Editing a nanobody against nucleoside 2-deoxyribosyltransferase

Our target is nucleoside 2-deoxyribosyltransferase, with this sequence: MKIYFSHPTFTFRTDTEEFCIKMIREKFNDIEKIFNPLKYGLKHDVRSFIHESDAVVGMAISEKFTFLVQNEMKEGKKWGADLYTIRVQNKEKIGEIEEGMPKEIQKLSKEESDKFTNELMKKNRESFWSLLLGKHGSRF

Our starting nanobody, numbered sequentially along its chain, is: QVQLQESGGGLVQAGGSLRLSCVASGRISIYNLMVWFRQAPGKERKFVAAIYVDSTNYAESVKGRFTISRDNAKNTVHLQMNSLKPEDTAVYYCHSLAFSTGPQYWGKGTQVTVSS

Co-folded model of the target and the binder:
Amino acid sequence: MKIYFSHPTFTFRTDTEEFCIKMIREKFNDIEKIFNPLKYGLKHDVRSFIHESDAVVGMAISEKFTFLVQNEMKEGKKWGADLYTIRVQNKEKIGEIEEGMPKEIQKLSKEESDKFTNELMKKNRESFWSLLLGKHGSRF
Amino acid sequence: QVQLQESGGGLVQAGGSLRLSCVASGRISIYNLMVWFRQAPGKERKFVAAIYVDSTNYAESVKGRFTISRDNAKNTVHLQMNSLKPEDTAVYYCHSLAFSTGPQYWGKGTQVTVSS
């Protein structure tokens, strides 16, 4: 079984990302591959990975799908992948993997996604910079 | 597809100043995280400074000496480097991350050499 993990770029290299990957490995049997977009950051065409996936697991944050995540989930569904959702309220409150794309979760526009990301950064400035850049500021 | 090009590197005496520029070939916004990294020979690439919207962050080793700024009209990010030290000698790289679309971009780097 091949799985594409669709999650916002600002969650790259976070404990939340790692925990979600662990949840995916525990939920699904006979995983051949998890496509994590972090590993393909220098290549911007992830569509081929989405197209060969049997499932797409999308991360919703604070009951919202960012523009990136909803577009990747839509692409997966178009090519016959089963959709799943992980609801993340914060790094300490992460829900179980749910089937489908829950309708009550808000689908943000590109502009709304940019503003949403900025609001998260403002509320968690110290945590945001520490998480994004790592303890030593050399995660890249 | 965005391409990043650094400029403004060169040879300077200790205590001097340089201003680096990073020009993007495609549109970038205030919501692009823009980062300067540096890499000395035989060492790992290290964080220098970052700007996101109106928020900045600096490595402790450069705080008070370096200033990151953004000119969105020109798709350009600058690094003003004052009170330069020999230990600032490195290749400086520009990096962009678009949170909403997901891609990361790297520049090719510009050499900064600080003589004692």
């Amino acid at each position: 079984m091949k799985i594409y993990f669709s999650h916002p770029t600002f969650t790259f290299r976070t404990d939340t990302e790692e925990f979600c990957i662990k949840m995916i490995r525990e939920k699904f049997n006979d995983i051949e591959k998890i496509f994590n977009p972090l590993k393909y950051g220098l290549k911007h065409d992830v569509r081929s990975f989405i197209h060969e996936s049997d499932a797409v697991v999308g991360m919703a944050i604070s009951e919202k799908f960012t523009f990136l995540v909803q577009n990747e989930m839509k692409e997966g569904k178009k090519w016959g992948a089963d959709l799943y959702t992980i609801r993340v309220q914060n790094k300490e409150k992460i829900g179980e993997i749910e089937e489908g794309m829950p309708k009550e979760i808000q689908k943000l526009s590109k502009e709304e996604s940019d503003k949403f990301t900025n609001e998260l950064m403002k509320k968690n400035r110290e945590s945001f910079w520490s998480l994004l850049l790592g303890k030593h500021g050399s995660r890249f | 597809q965005v391409q990043l090009q650094e400029s403004g590197g060169g040879l300077v005496q200790a205590g001097g100043s340089l201003r680096l520029s990073c020009v993007a070939s495609g549109r970038i916004s205030i919501y692009n995280l823009m980062v300067w990294f540096r890499q000395a020979p035989g060492k790992e690439r290290k964080f220098v400074a970052a700007i996101y919207v109106d928020s900045t962050n600096y490595a402790e080793s450069v705080k008070g000496r370096f200033t990151i700024s953004r000119d969105n009209a020109k798709n350009t990010v600058h690094l003003q480097m004052n009170s330069l030290k020999p230990e600032d000698t490195a290749v400086y790289y520009c990096h962009s991350l678009a949170f909403s679309t997901g891609p990361q971009y790297w520049g090719k780097g510009t050499q900064v050499t600080v003589s004692s």

All structures and binding outcomes here are computational predictions, and none has been measured.

We begin in the nanobody's CDR3, changing serine 100 to leucine and glycine 102 to alanine. Ser100 hydrogen-bonds to target Asp114 and, backbone to backbone, to target Leu68. Gly102 only grazes target Thr9 and Leu68. The variant ranks worse, and no reliable binding pose emerges. Leucine has no hydroxyl to offer an aspartate, which may explain it, though alanine could also constrain the loop.

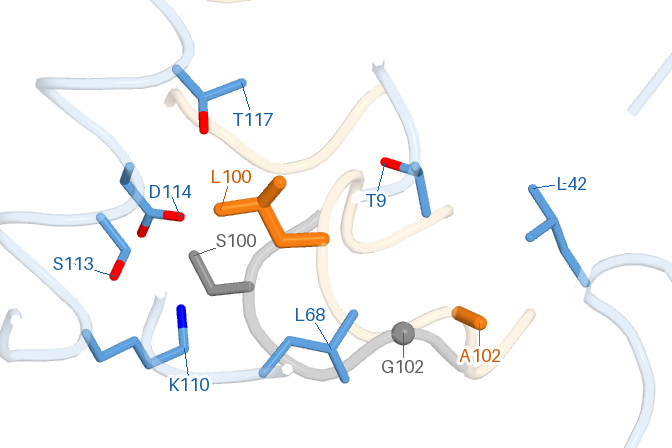
Serine 100 to leucine and glycine 102 to alanine, with target Thr9, Leu68 and Asp114; old side chains are gray, new ones orange and target residues blue. Dashes in these pictures mark polar contacts in a single prediction; a bond that most other predictions lack is treated as absent in the text.

Back on the starting design, our parent, we try threonine 56 to tryptophan and serine 100 to methionine. Thr56, in CDR2, brushes target Trp129, and Ser100 has the bonds we just saw. This ranks worse too, again with an uncertain pose. Both steps put a greasy side chain at 100, so the site may need a polar one, but neither tests that alone.

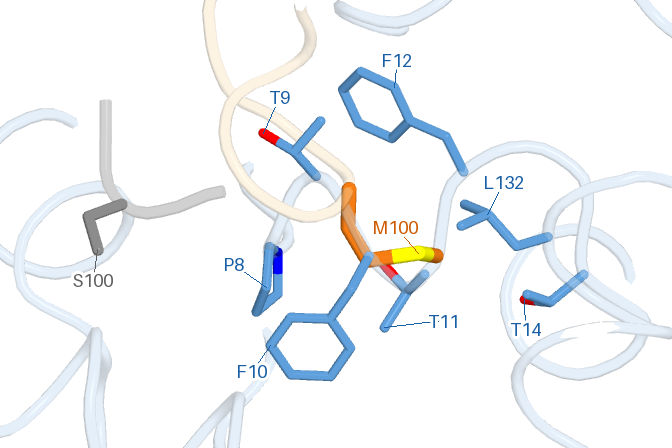
Serine 100 to methionine, overlaid on the parent's pose, with target Thr9, Phe10 and Leu132.

Next come asparagine 57 to phenylalanine in CDR2 and leucine 97 to tyrosine in CDR3. Asn57 rests against target Trp129, and Leu97 against target Thr9. The pair ranks better and becomes the parent. Phe57 lies against both Arg125 and Trp129 of the target, while Tyr97 keeps the Thr9 contact, adds a hydrogen bond to it and reaches target Leu42. A ring suits the flat faces of arginine and tryptophan, and tyrosine offers a hydroxyl. Together these gains seem to outweigh the contacts that the nanobody's Ala50 and Ser55 lose with Trp129.

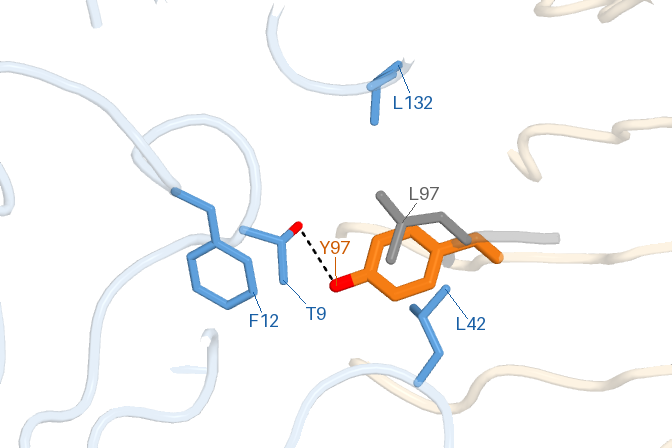
Leucine 97 to tyrosine, with target Thr9, Phe12 and Leu42.

Now we change phenylalanine 99 to tryptophan and glutamine 104 to leucine. Phe99 sits among target Thr9, Thr117, Phe128 and Leu132. Gln104 leans on target Leu42 and hydrogen-bonds to its backbone. The result ranks far worse, with no dependable pose. Tryptophan may be too large for that pocket, and leucine cannot make the side-chain hydrogen bond. Either could be responsible.

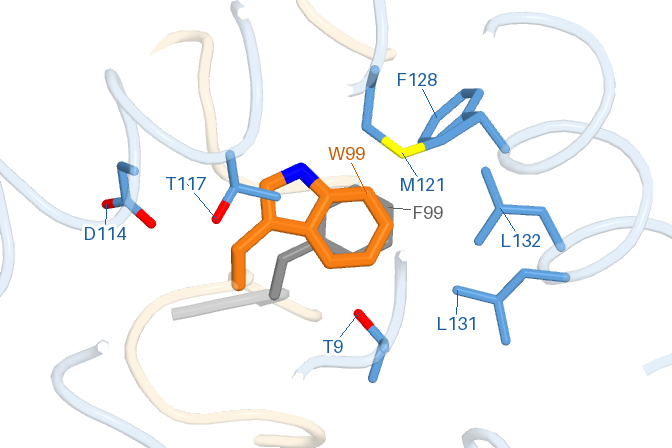
Phenylalanine 99 to tryptophan, with target Thr9, Thr117, Phe128 and Leu132.

The next step takes serine 55 to aspartate and glycine 102 to serine. Both are peripheral, with Ser55 skimming target Arg125 and Gly102 skimming target Leu68. This variant ranks worse. Yet Asp55 forms a salt bridge with Arg125, and Ser102 lightly meets target Leu68 and Glu72. The contacts do not explain the drop, so notice that an added salt bridge is no guarantee of a better design.

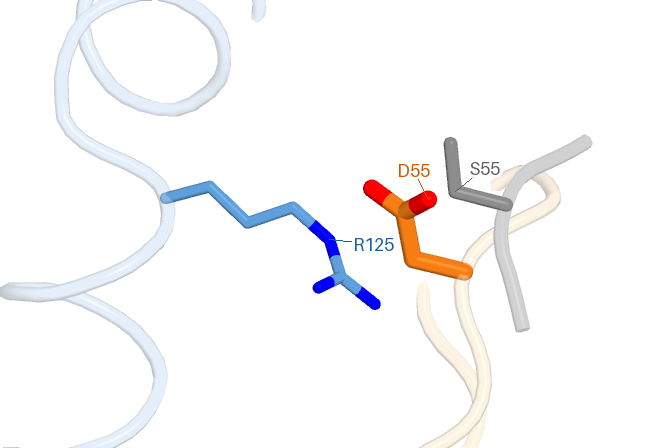
Serine 55 to aspartate, with target Arg125.

We turn to phenylalanine 57 to threonine and serine 100 to asparagine. Phe57 covers target Arg125 and Trp129, while Ser100 bonds to target Leu68 and Asp114. Together the edits rank worse. Asn100 keeps both bonds and adds others to target Thr117 and the Ser113 backbone. Thr57, however, touches only Trp129. The nanobody's Ala50 and Ser55 regain Trp129, and its Tyr52 loses packing against target Asn118. Giving up the ring at 57 plausibly costs more than the new bonds return.

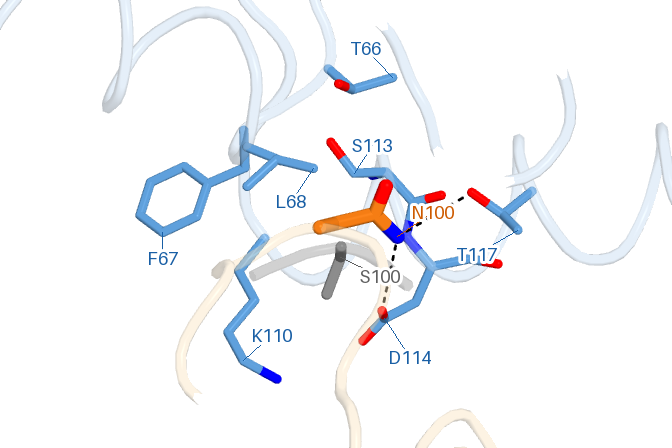
Serine 100 to asparagine, with target Leu68, Ser113, Asp114 and Thr117.

In CDR3 we then change histidine 95 to leucine and threonine 101 to tryptophan. His95 hardly reaches target Leu42, and Thr101 lies against target Phe67 and Lys110. Here the ranking is worse. Leu95 finds no lasting partner, Trp101 touches the same residues threonine did, and the nanobody's Phe99 loses target Thr117. The extra bulk wins no new partners and may disturb the loop.

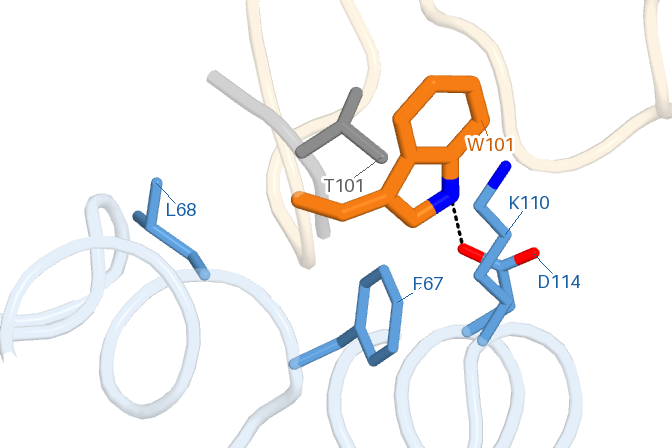
Threonine 101 to tryptophan, with target Phe67 and Lys110.

Consider threonine 56 to tyrosine with serine 100 to glutamine. Thr56 is at the fringe of target Arg125, and Ser100 still holds target Leu68 and Asp114. This combination ranks better, and we carry it forward. Gln100 gives up serine's bonds but stretches along target Phe67, Lys110 and Ser113, hydrogen-bonding to Thr117 and the Ser113 backbone. Length with a polar tip seems to suit the site, since the similarly long methionine came with no clear pose.

Meanwhile, Tyr56 hydrogen-bonds to target Arg125 through its backbone, so its ring is not obviously the point. Its CDR2 neighbors engage too: Val53 with target Asn118, Ser55 with target Met121, and Asp54 in a salt bridge with target Lys122. The nanobody's Tyr31 loses Asn118. We cannot divide the credit between the edits.

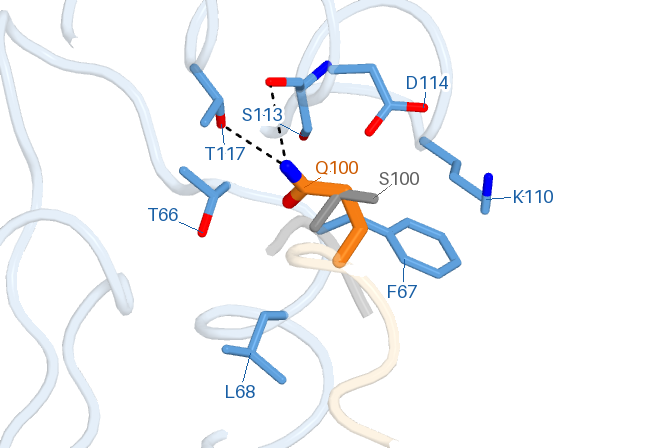
Serine 100 to glutamine, with target Phe67, Lys110, Ser113 and Thr117.

On this parent we try tyrosine 52 to tryptophan and serine 55 to valine. Tyr52 nestles against target Asn118, Met121 and Phe128, and Ser55 also meets Met121. The design ranks far worse, and the nanobody shifts on the target. Trp52 loses Phe128, and Val55 moves over to target Arg125. Our Phe57 also loses Phe128, Phe47 loses target Leu132, and Tyr97 loses its bond to target Thr9. Larger side chains here may pry the interface out of register.

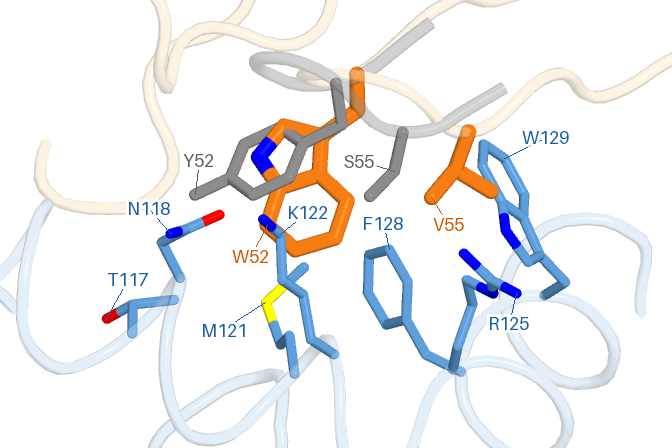
Tyrosine 52 to tryptophan and serine 55 to valine, with target Asn118, Met121, Arg125 and Phe128.

Next we edit two CDR3 residues that have no consistent contact with the target: alanine 98 to serine and proline 103 to leucine. The variant ranks better and takes over as parent. Neither new residue touches the target steadily, but our Gln100 now also rests against target Asp114. Perhaps replacing the rigid proline lets the loop settle, although that is a guess and the serine may contribute.

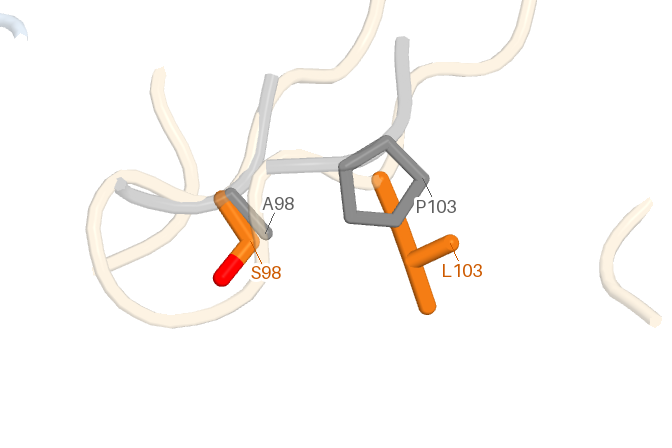
Alanine 98 to serine and proline 103 to leucine, with no target residue near enough to draw.

Then come tyrosine 52 to phenylalanine and tyrosine 56 to histidine. Tyr52 contacts target Asn118, Met121 and Phe128, and the backbone of Tyr56 bonds to target Arg125. Against the parent, this ranks worse. His56 keeps the backbone bond, while Phe52 trades Phe128 for target Thr117. Our His95 gains target Phe140, but Gln100 loses target Asp114. Both replacements at 52 let go of Phe128, suggesting that tyrosine seats its ring best.

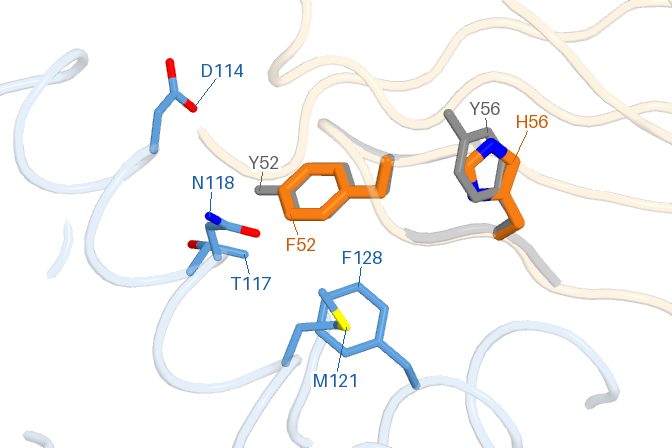
Tyrosine 52 to phenylalanine and tyrosine 56 to histidine, with target Thr117, Asn118, Met121 and Phe128.

We move to valine 53 to glutamine and phenylalanine 99 to leucine. Val53 touches target Asn118, and Phe99 is now surrounded by target Thr9, Thr117, Phe128 and Leu131. The pair ranks far worse, and its pose cannot be placed with confidence. Leucine is hydrophobic but smaller and not flat, so it may underfill the pocket. The longer, polar side chain at 53 could also hurt.

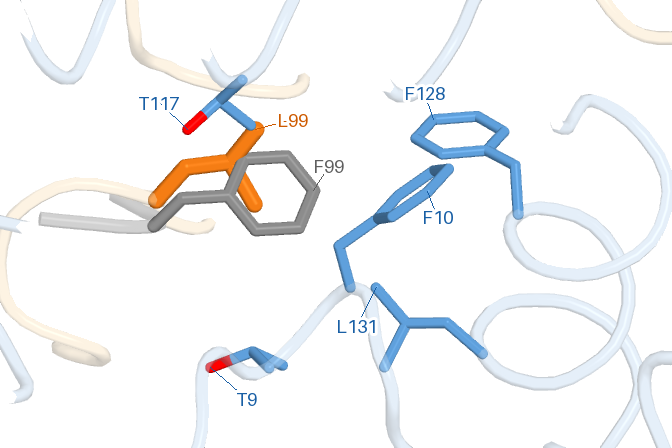
Phenylalanine 99 to leucine, overlaid on the parent's pose, with target Thr9, Thr117, Phe128 and Leu131.

Now take tyrosine 31 to arginine and glutamine 104 to arginine. Tyr31, in CDR1, lies across target Asp114 and Lys115, and Gln104 bonds to the backbone of target Leu42. This ranks far worse, leaving no trustworthy pose. Each arginine would bring positive charge near a target lysine, Lys115 or Lys43. Since leucine at 104 also accompanied a large drop, glutamine's neutral amide may matter there.

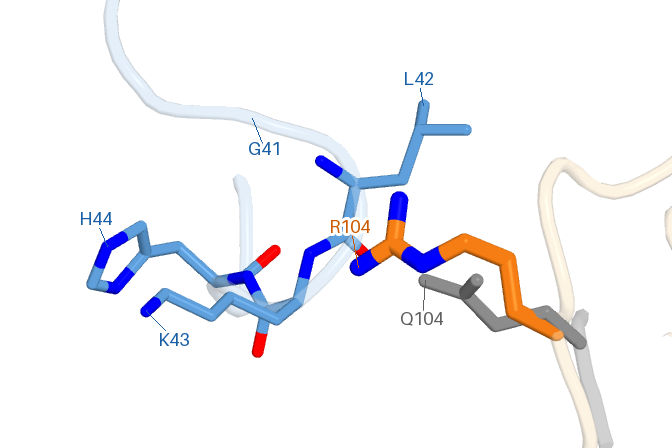
Glutamine 104 to arginine, overlaid on the parent's pose, with target Leu42, Lys43 and His44.

Another step changes tyrosine 31 to tryptophan and phenylalanine 99 to tyrosine. Tyr31 covers target Asp114 and Lys115, while Phe99 occupies its pocket beside target Phe128 and Leu131. Far worse is how this one ranks. Trp31 keeps both partners and adds target Asn118, but Tyr99 exchanges Phe128 and Leu131 for target Phe10 and Met121. Our Tyr52 gains target Thr117, and Ser55 loses Met121. The hydroxyl at 99 may fit poorly among greasy residues. With tryptophan and leucine, this points to a pocket selective for phenylalanine's size and character, though each came with another edit.

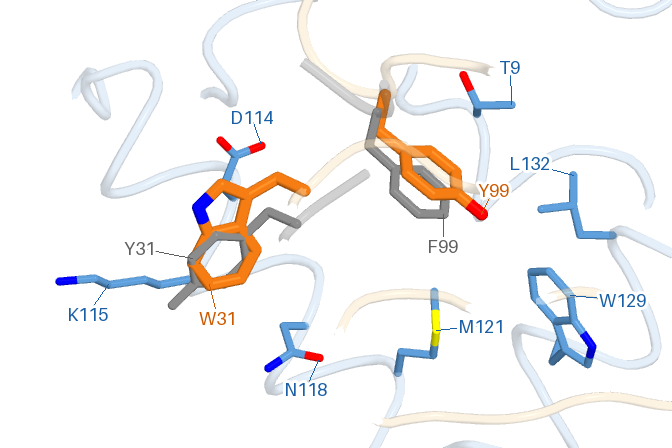
Phenylalanine 99 to tyrosine and tyrosine 31 to tryptophan, with target Thr9, Asp114, Lys115, Asn118 and Met121.

We also try valine 53 to asparagine and phenylalanine 57 to methionine. Val53 meets target Asn118, and Phe57 by now spans target Met121, Arg125, Phe128, Trp129 and Leu132. The variant ranks far worse, and the pose moves. Asn53 hydrogen-bonds to Asn118, but Met57 touches only target Trp129 and Leu133. Our Tyr31, Leu33 and Phe37 pick up contacts, while Phe47 and Ala50 lose Leu132 and Phe47 also loses Trp129. As with threonine, the likely cost is the missing broad ring at 57.

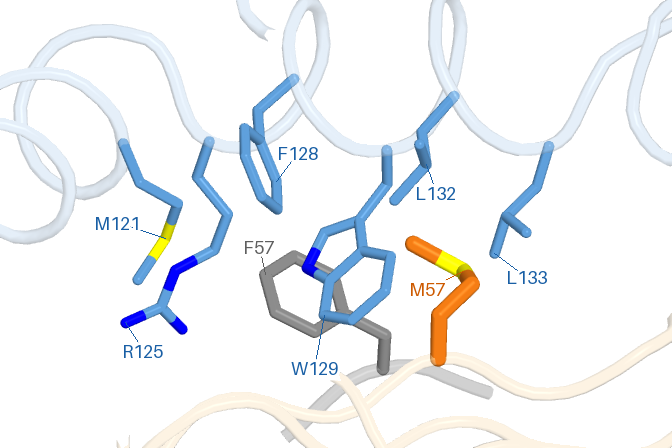
Phenylalanine 57 to methionine, with target Met121, Arg125, Phe128, Trp129, Leu132 and Leu133.

Our best design is therefore the parent carrying Tyr56, Phe57, Tyr97, Ser98, Gln100 and Leu103. It ranks far better than the start and has a confidently predicted interface. Its sequence is: QVQLQESGGGLVQAGGSLRLSCVASGRISIYNLMVWFRQAPGKERKFVAAIYVDSYFYAESVKGRFTISRDNAKNTVHLQMNSLKPEDTAVYYCHSYSFQTGLQYWGKGTQVTVSS

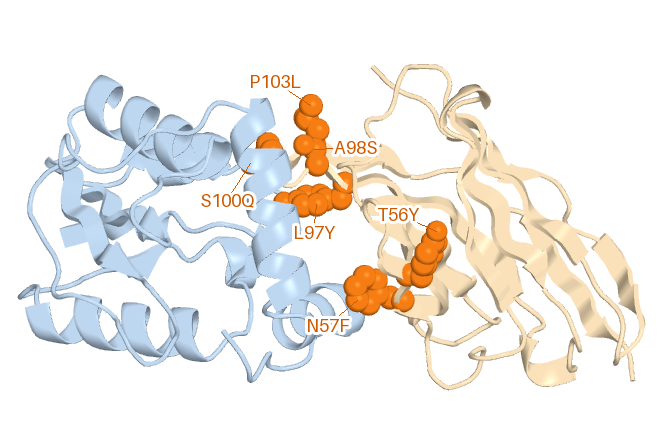
The final complex, with the target pale blue, the nanobody pale orange and side chains that differ from the start as orange spheres.

So what does this target want? Remembering that every edit came in a pair, the predictions favor aromatic cover for its helical surface from Met121 to Leu133. That means phenylalanine at nanobody positions 57 and 99 and tyrosine at 52, supported by Leu33, Phe47 and Ala50.

Around that core, they favor side chains that both pack and hydrogen-bond: Tyr97 at target Thr9, Gln100 at target Ser113 and Thr117, and Gln104 at target Leu42. They also favor keeping the nanobody's Tyr31 over target Asp114 and Lys115, Val53 against target Asn118, Asp54 opposite target Lys122, and the backbone at 56 bonded to target Arg125.

They argue against replacing the core rings, even with close relatives, against greasy residues at 100, against arginines at 31 and 104 together, and against accepting a new polar bond at the price of aromatic packing.